Reshaping a nanobody against a LexA DNA-binding domain

The starting design was a 124-residue nanobody that sat against the C-terminal part of its target, a LexA DNA-binding domain-containing protein from Alicyclobacillus. Every structure and reported effect here comes from computation, not measurement. Residues are numbered sequentially along each chain, without an antibody numbering scheme.

Target: MANTLMYEAVAAKLRELYDTHQRPIGPTEIGLALGFDYQQASSRTSPMLKRLVAEGSAKRTPNGKYVPVQESEVTS

Starting nanobody: QVQLVESGGGLVQAGDSLRLACAASGISGDLHSMGWFRQAPGKEREYIARIITDSGSTYYADSVKGRYTISRDNAKNTAYLQMNSLKPEDTANYYCAAKVITLVGGKFIRSTYWGQGTQVTVSS

The predicted pose of the binder on its target:
């Protein structure tokens, strides 16, 4: 999977899982939902989650989980 | 209400340096990042640089890498763009941008705010 497609897939799955469970979501949970096995789930998703935080599209909690950040359509 | 005010633009000669400043006020949320974009007449707006408030991490467009440095004053919501070895092709209106994250109705919302711009003109 290309980096752009993986980045977007991780972003979408974080939003989906957050909407479903209403709690912060960990990298392993996201990776399993994307179809990675348990051994790869965190390592495959964590780089994309770090990138999401750097772009302001997710926030990382102190215990290593993530919440999505929604882009506003109305700015000055 | 969030306001961004750019300053430091002007007319300079090729090879000169300029330092732009962007002062942010009225921020009622978490200031995630500040950055700079530029737009020359007849061209699309171009991303230049950004700095992440919490980590201090910086990012640059390839077109300015090695010549521009973005920084932030730790004591205030002010970002700076140091521009060195200026070229005529750097001529543009330079805009500051800030991303602010707020909690609205149980959701984290990222909003982007823009300044009015400061003109940089580099003559050959």
């Amino acid at each position: 999977m290309a980096n752009t497609l993986m980045y977007e897939a991780v972003a979408a799955k974080l939003r989906e899982l957050y909407d479903t469970h209403q709690r912060p979501i960990g990298p392993t949970e996201i990776g399993l939902a994307l179809g990675f096995d348990y051994q790869q789930a965190s390592s495959r998703t964590s780089p994309m989650l770090k990138r999401l935080v750097a772009e302001g599209s997710a926030k990382r909690t102190p215990n290593g989980k993530y919440v999505p950040v929604q882009e506003s359509e109305v700015t000055s | 209400q969030v306001q961004l005010v750019e300053s430091g633009g002007g007319l300079v000669q090729a090879g000169d340096s300029l330092r732009l400043a962007c002062a942010a006020s009225g921020i009622s949320g978490d200031l995630h990042s500040m950055g700079w974009f530029r737009q020359a007449p007849g061209k699309e707006r171009e991303y230049i640089a950004r700095i992440i408030t919490d980590s201090g991490s910086t990012y640059y467009a390839d077109s300015v890498k090695g010549r521009y440095t973005i920084s932030r004053d730790n004591a205030k919501n002010t970002a700076y763009l140091q521009m060195n070895s200026l070229k005529p092709e750097d001529t543009a209106n330079y805009y500051c941008a800030a991303k602010v994250i707020t909690l609205v109705g149980g959701k984290f919302i990222r909003s982007t705010y823009w300044g009015q711009g400061t003109q940089v003109t580099v003559s050959s």

In CDR1, Asp30 formed a salt bridge with the target's Lys59, while His32 hydrogen-bonded to the target backbone where a helix ends, at Val53, Ala54 and Gly56. Arg50 of CDR2 paired with target Glu55. In CDR3, Ile101 and Phe108 rested against the target's Lys59 and Val69, and Phe108 through Arg110 ran alongside target residues Gln70 to Ser72. This design served as the current lead until another improved on it.

The first design carried p.Asp30Gly/p.Arg110Gln/p.Ser111Pro. Asp30 had paired with the target's Lys59, Arg110 with its Glu71, and Ser111 had grazed its Ser72 and Val74. The result was predicted to bind worse, and no reliable pose emerged. Losing both charged partners could explain this, as could a proline constraining the backbone beside position 110.

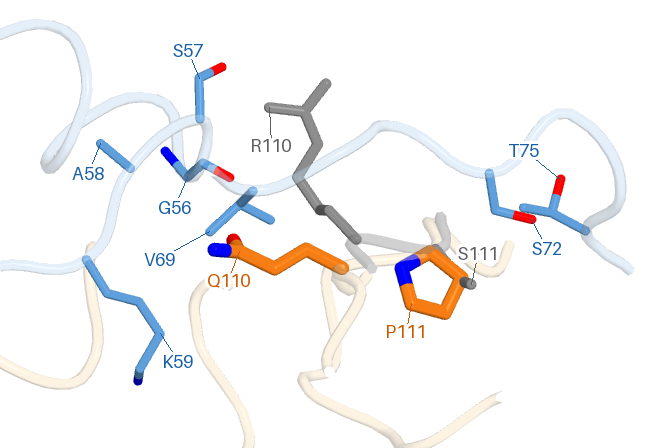
The p.Arg110Gln/p.Ser111Pro substitutions are laid onto the earlier pose, with old side chains gray, new ones orange, and target residues including Gly56, Ser57 and Ser72 blue. Dashes in these pictures mark polar contacts in a single prediction; some don't hold up in repeat predictions, and the text doesn't count them.

Next came p.Lys107His/p.Ser111His, at CDR3 positions that had only brushed the target, Lys107 at Gln70 and Ser111 at Ser72 and Val74. Predicted binding was about the same, so neither was kept. His111 settled against target Ser72, while His107 found no lasting partner. Both positions seemed peripheral enough to accept a ring.

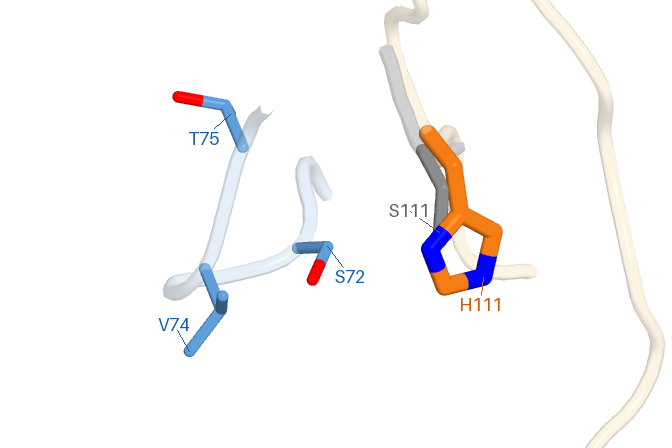
The p.Ser111His substitution appears with target Ser72, Val74 and Thr75.

In p.Lys99Arg/p.Ile109Val/p.Ser111Tyr, the outgoing Lys99 had just reached target Glu55, Ile109 had lain against target Gln70 and Ser72, and Ser111 had been marginal. This design was predicted to bind about as well as the current lead, which stayed. Arg99 gained a salt bridge and a backbone hydrogen bond with target Glu55, and Tyr111 met target Ser72. However, Val109 no longer leaned on target Gln70 and Arg110 lost its bond to target Gly56, so gains and losses may have cancelled.

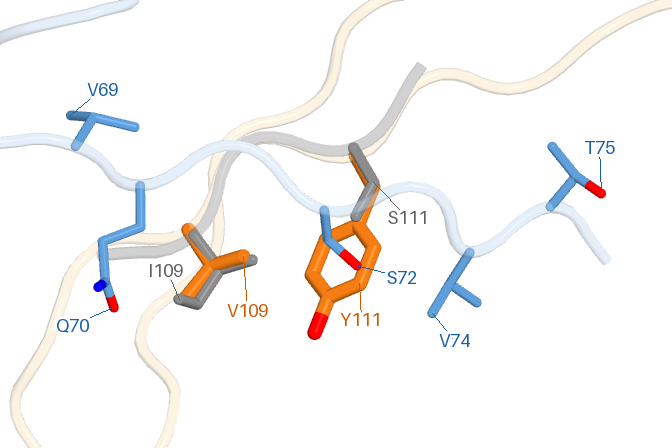
Target Gln70, Ser72 and Val74 are drawn around p.Ile109Val/p.Ser111Tyr.

The combination p.Asp30Gln/p.His32Phe/p.Ile101Trp replaced the acid facing target Lys59, the histidine at the target's helix end, and the isoleucine against target Lys59 and Val69. It was predicted to bind worse and could not be placed with confidence. Glutamine cannot form a salt bridge, phenylalanine has no side-chain hydrogen-bond donor, and tryptophan may have been too bulky; any of these could have mattered.

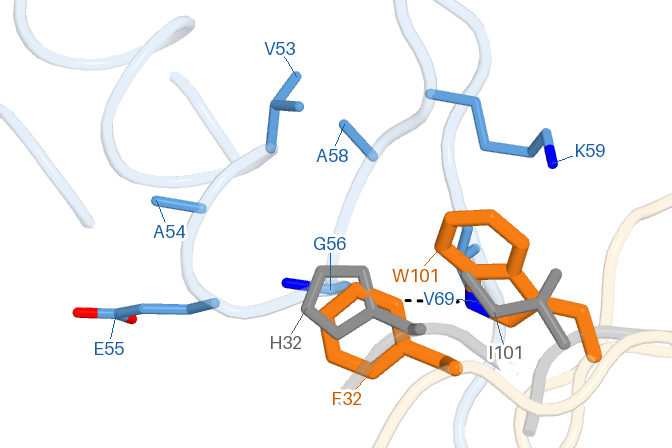
The p.His32Phe/p.Ile101Trp pair is shown with target Val53 through Gly56, Lys59 and Val69.

With p.Ile101Arg/p.Phe108Leu/p.Ile109Val, the changes fell on CDR3 residues covering the target's Lys59, Val67 and Val69 and, in the case of Ile109, its Gln70 and Ser72. Worse binding was predicted, with an uncertain pose. Since Val109 had been tolerated earlier, suspicion fell on a positive arginine near the target's lysine and on the loss of the ring at 108.

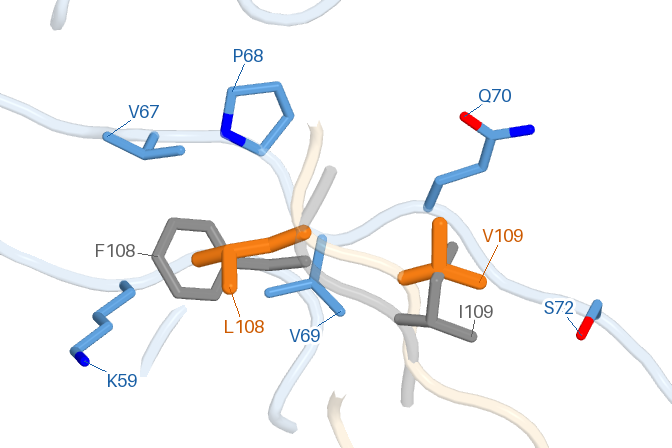
This view shows p.Phe108Leu/p.Ile109Val beside target Lys59, Val67, Val69 and Gln70.

Another design, p.Lys107Gly/p.Arg110Lys/p.Ser111Asn, altered two lightly engaged residues along with Arg110, which had bonded to target Glu55, Gly56 and Ser57 and paired with target Glu71. It was predicted to bind worse. Without a dependable pose, contacts offered no explanation. Lysine preserved the charge, though with fewer hydrogen-bond donors, and glycine may have loosened the loop.

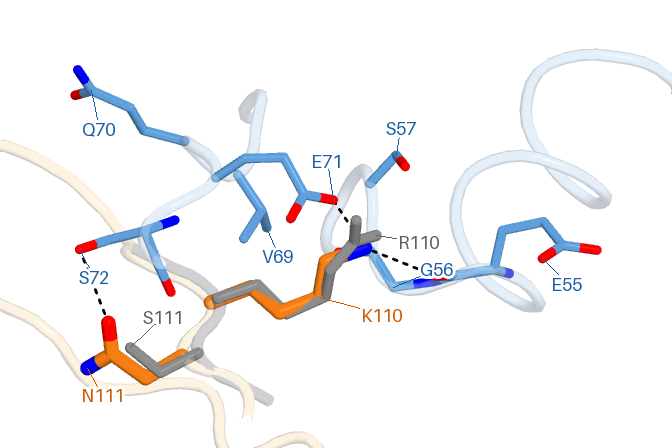
The p.Arg110Lys/p.Ser111Asn pair is seen near target Glu55, Gly56, Glu71 and Ser72.

The substitutions p.Phe108Val/p.Arg110Tyr changed both residues that paired their backbones with target Gln70; their side chains had reached the target's valines and Glu71, respectively. The prediction was for worse binding, and the arrangement was unresolved. Valine would cover less nonpolar surface than a ring, and tyrosine would offer the glutamate no countercharge.

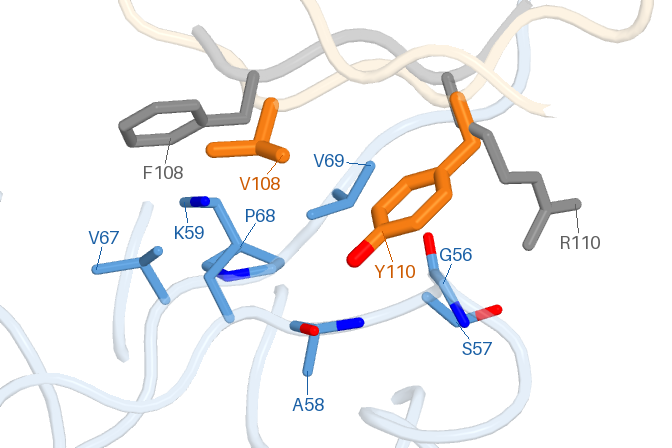
Overlaid on the earlier pose, p.Phe108Val/p.Arg110Tyr is shown with target Gly56, Lys59, Val67 and Val69.

Then p.Lys107Arg/p.Phe108Tyr/p.Arg110Lys revisited those two positions, together with the lysine that skimmed target Gln70. Predicted binding was essentially unchanged, and the current lead stood. Tyr108 reproduced the phenylalanine's contacts, Lys110 kept the backbone pairing and the salt bridge to target Glu71, and Arg107 reached target Asp19. Lysine at 110 was therefore tolerable in this company, although the new salt bridge may have offset its lost bonds to target Gly56 and Ser57.

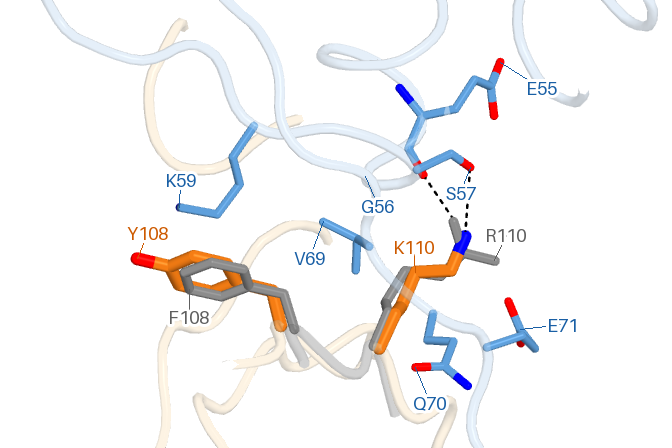
Target Glu55, Lys59, Val69 and Glu71 accompany p.Phe108Tyr/p.Arg110Lys.

The design p.His32Asn/p.Ile52Leu/p.Ser55Asp involved CDR1 and CDR2. His32 had bonded to the target's helix end, Ile52 had scarcely reached target Ala54, and Ser55 had no consistent contact. It was predicted to bind far better and became the current lead, with all three substitutions carried forward. Asn32 retained a hydrogen bond to the backbone of target Ala54, Leu52 lay against target Ala54 and Glu55, and Asp55 brushed that alanine. The binder's Asp54 also closed onto it, and its Tyr59 bonded to target Glu55, although Arg110 gave up some contacts. CDR2 apparently fitted the helix more closely, but no single substitution could be credited.

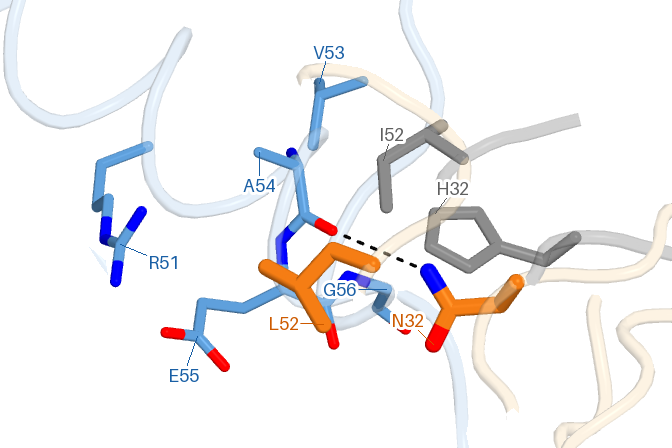
The p.His32Asn/p.Ile52Leu pair is shown with target Arg51 and Val53 through Gly56.

In p.Ser33Glu/p.Ser57Ala, neither outgoing serine, in CDR1 or CDR2, had made steady contact with the target. The design was predicted to bind better, and both substitutions entered the current lead. The contacts did not explain why. Ala57 stayed clear of the target, Glu33 sat near the like-charged target Glu55, and the binder's Tyr59 lost its hydrogen bond, while Arg110 returned to target Gly56.

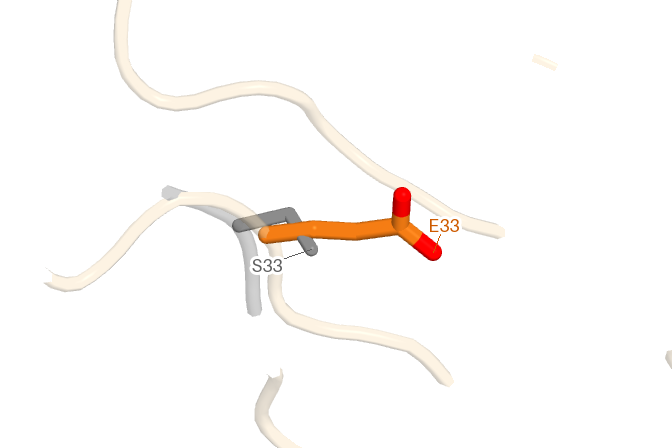
The p.Ser33Glu substitution is shown, with no target residue close enough to draw.

The trio p.Ile101Gln/p.Phe108Leu/p.Arg110Leu replaced the CDR3 side chains lying over target Gly56, Lys59, Val67 and Val69 and the one pairing with target Glu71. Far worse binding was predicted, with no trustworthy pose. As with earlier designs, the likely trouble was weaker nonpolar cover and a missing positive charge.

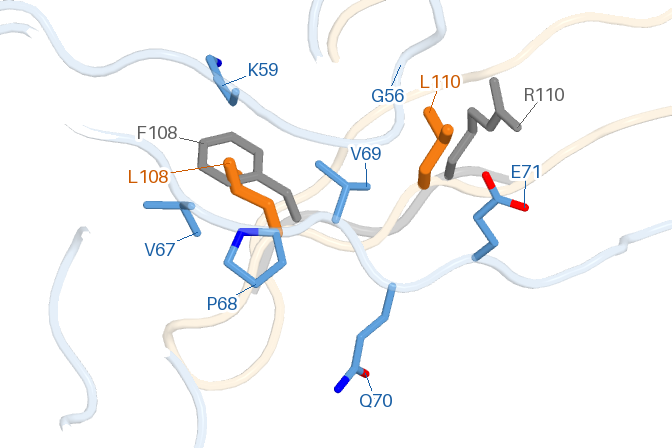
The p.Phe108Leu/p.Arg110Leu pair appears beside target Lys59, Val67, Val69 and Glu71.

Before p.Leu52Thr/p.Asp54Val/p.Ser111His, the binder's Leu52 and Asp54 had both rested on target Ala54, and its Ser111 now leaned on target Val74. This design was predicted to bind far worse. Val54 kept its contact, but Thr52 and His111 only grazed the target, and Asn32 lost its hydrogen bond. Since His111 had been tolerated in the starting background, a poorer CDR2 fit was the likelier cause.

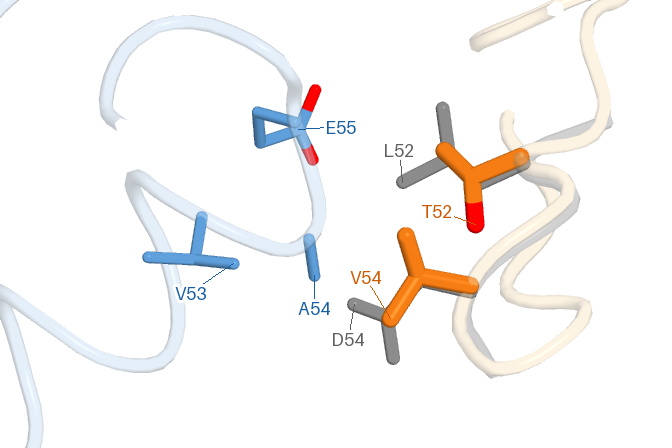
Target Val53, Ala54 and Glu55 are drawn with p.Leu52Thr/p.Asp54Val.

The pair p.Leu52Asn/p.Tyr59Asn changed the leucine against target Ala54 and Glu55 and a tyrosine lightly touching that glutamate. It too was predicted to bind far worse. Asn52 gained a hydrogen bond to the backbone of target Ala54, but Asn32 lost its own, Asn59 made no stable contact, and Arg50 lost its salt bridge. The new polar bond apparently could not replace the fit of the larger side chains.

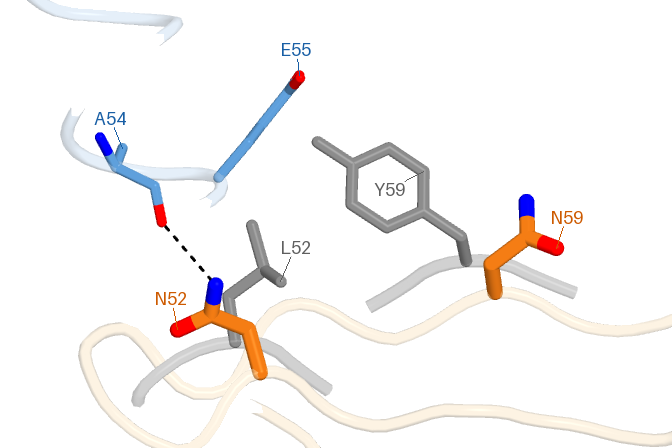
The p.Leu52Asn/p.Tyr59Asn pair is seen with target Ala54 and Glu55.

With p.Leu52Ile/p.Asp55Ser/p.Ala57Ser, CDR2 returned to its starting sequence. Leu52 had lain against the target helix, Asp55 had brushed it, and Ala57 had stood clear. The reversal was predicted to bind far worse than the current lead. Ile52 made only glancing contact, and the binder's Asn32 and Asp54 lost their hold on target Ala54. The CDR1 changes alone thus did not sustain the gain. Leucine, which branches farther from the backbone than isoleucine or threonine, may have suited this helix better.

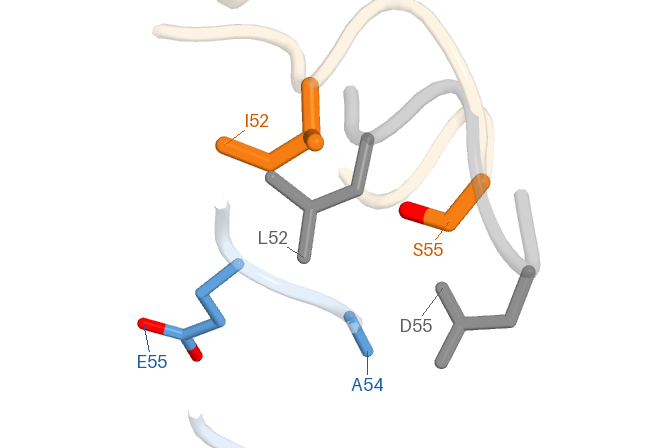
The p.Leu52Ile/p.Asp55Ser pair is drawn beside target Ala54 and Glu55.

The design p.Asn32Met/p.Arg50Gly/p.Tyr113Leu touched all three loops, replacing the partners of target Ala54, Glu55 and Val74, respectively. Its pose was uncertain, and it was predicted to bind far worse. Methionine, like phenylalanine earlier, could not donate a side-chain hydrogen bond from position 32, and glycine removed the charge facing the target's glutamate. Either could have undermined the fit.

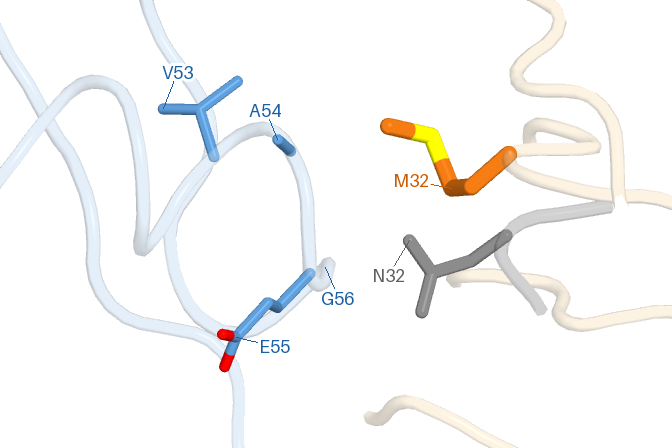
The p.Asn32Met substitution is shown near target Val53 through Gly56.

In p.Arg110Tyr/p.Tyr113Val, the outgoing arginine had paired with target Glu71 and the outgoing tyrosine had rested on target Val74. The prediction was far worse binding, without a settled pose. Every uncharged replacement at 110 had now appeared in a poorer design, suggesting that the charge mattered, though none was tested alone.

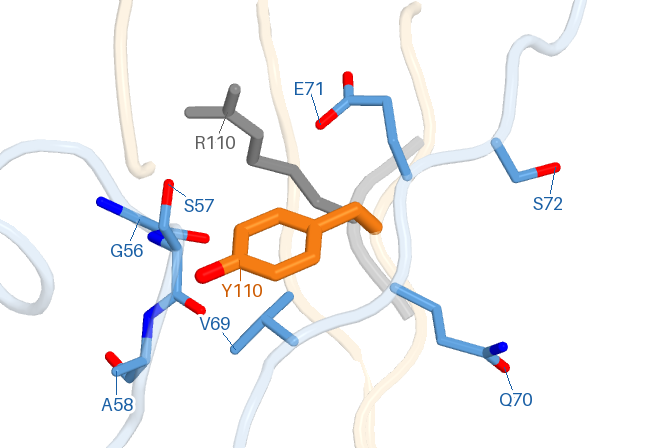
The p.Arg110Tyr substitution is superimposed on the earlier pose, beside target Gly56, Ser57 and Glu71.

Next, p.Arg50Ile/p.Thr112Glu replaced the salt-bridge partner of target Glu55 and a threonine skimming target Ser72, Val74 and Thr75. This design was predicted to bind far worse and had no convincing placement. Losing Arg50 was the more obvious cause, perhaps aggravated by leaving the binder's Glu33 near the target's glutamate without that balancing charge.

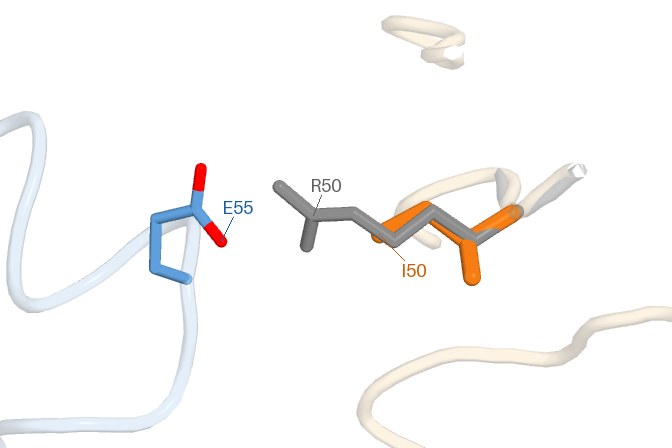
Laid onto the earlier pose, p.Arg50Ile is shown with target Glu55.

The substitutions p.Leu52Arg/p.Thr112Met/p.Tyr113Gln changed the leucine on the target helix and two CDR3 residues near target Val74. Far worse binding was again predicted, and no pose could be trusted. Although arginine might have complemented target Glu55, position 52 seemed to depend on leucine's shape. The CDR3 changes may also have contributed.

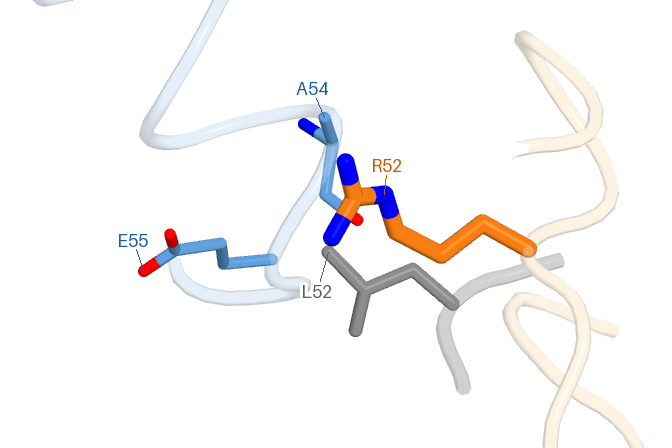
The p.Leu52Arg substitution appears with target Ala54 and Glu55.

In p.Ala57Thr/p.Val100Ile/p.Phe108Tyr, Ala57 and Val100 had lacked regular target contacts, whereas Phe108 had covered target Lys59, Val67 and Val69. The design was predicted to bind better and became the current lead. Tyr108 preserved the ring's contacts, Thr57 just reached target Arg51, and Ile100 stayed clear. Elsewhere, the binder's Asp55 formed a salt bridge with target Arg51, its Tyr59 regained the bond to target Glu55, and its Tyr113 met target Ser76. Glu33 was no longer close to the target's glutamate. These indirect adjustments may explain the gain, which could not be assigned to one substitution.

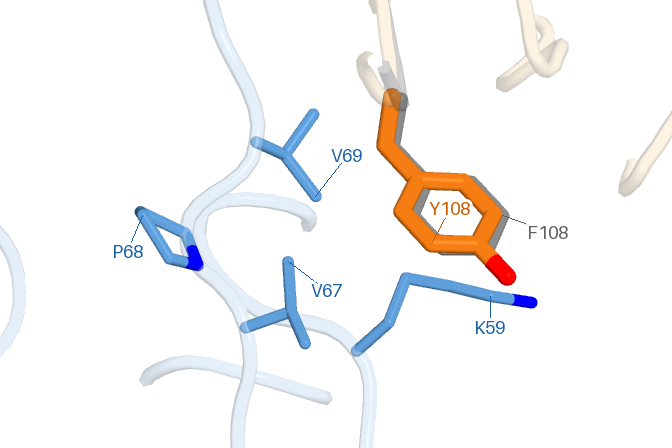
The p.Phe108Tyr substitution is shown with target Lys59, Val67, Pro68 and Val69.

That design was the best overall, with a confidently modelled interface, and was predicted to bind far better than the start. It carried p.His32Asn/p.Ser33Glu/p.Ile52Leu/p.Ser55Asp/p.Ser57Thr/p.Val100Ile/p.Phe108Tyr.

Final nanobody: QVQLVESGGGLVQAGDSLRLACAASGISGDLNEMGWFRQAPGKEREYIARILTDDGTTYYADSVKGRYTISRDNAKNTAYLQMNSLKPEDTANYYCAAKIITLVGGKYIRSTYWGQGTQVTVSS

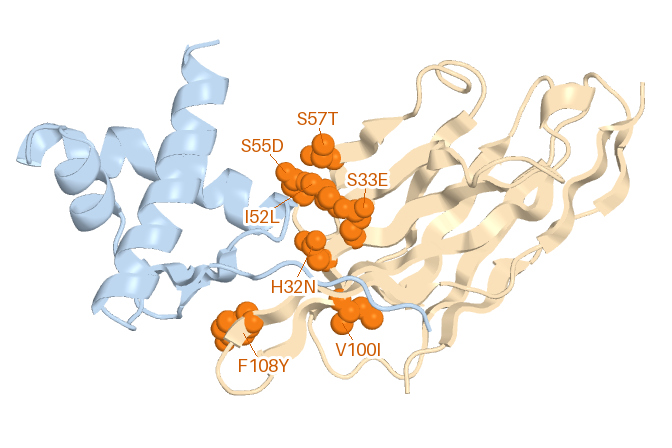
The whole final complex is shown with the target pale blue, the binder pale orange, and side chains that differ from the start as orange spheres.

Because substitutions always came in groups, the preferences at individual positions remained inferences. At the target's helix end, the predictions favored leucine at binder position 52 against Ala54 and Glu55, and a hydrogen-bond donor such as asparagine at 32. They favored complementary charges around it: binder Arg50 for target Glu55, binder Asp55 for target Arg51, and binder Asp30 for target Lys59.

Over the target's Lys59, Val67 and Val69, the predictions favored isoleucine at binder position 101 and an aromatic ring at 108. Position 110 called for a positive side chain facing target Glu71, with the backbone pairing to target Gln70 and Ser72 intact. Positions 107, 109 and 111 allowed some variation. The predictions disfavored removing the charge at 30, 50 or 110, placing nonpolar side chains at 32, shrinking the ring at 108, or replacing Leu52, Ile101 or Tyr113 with any of the alternatives tried.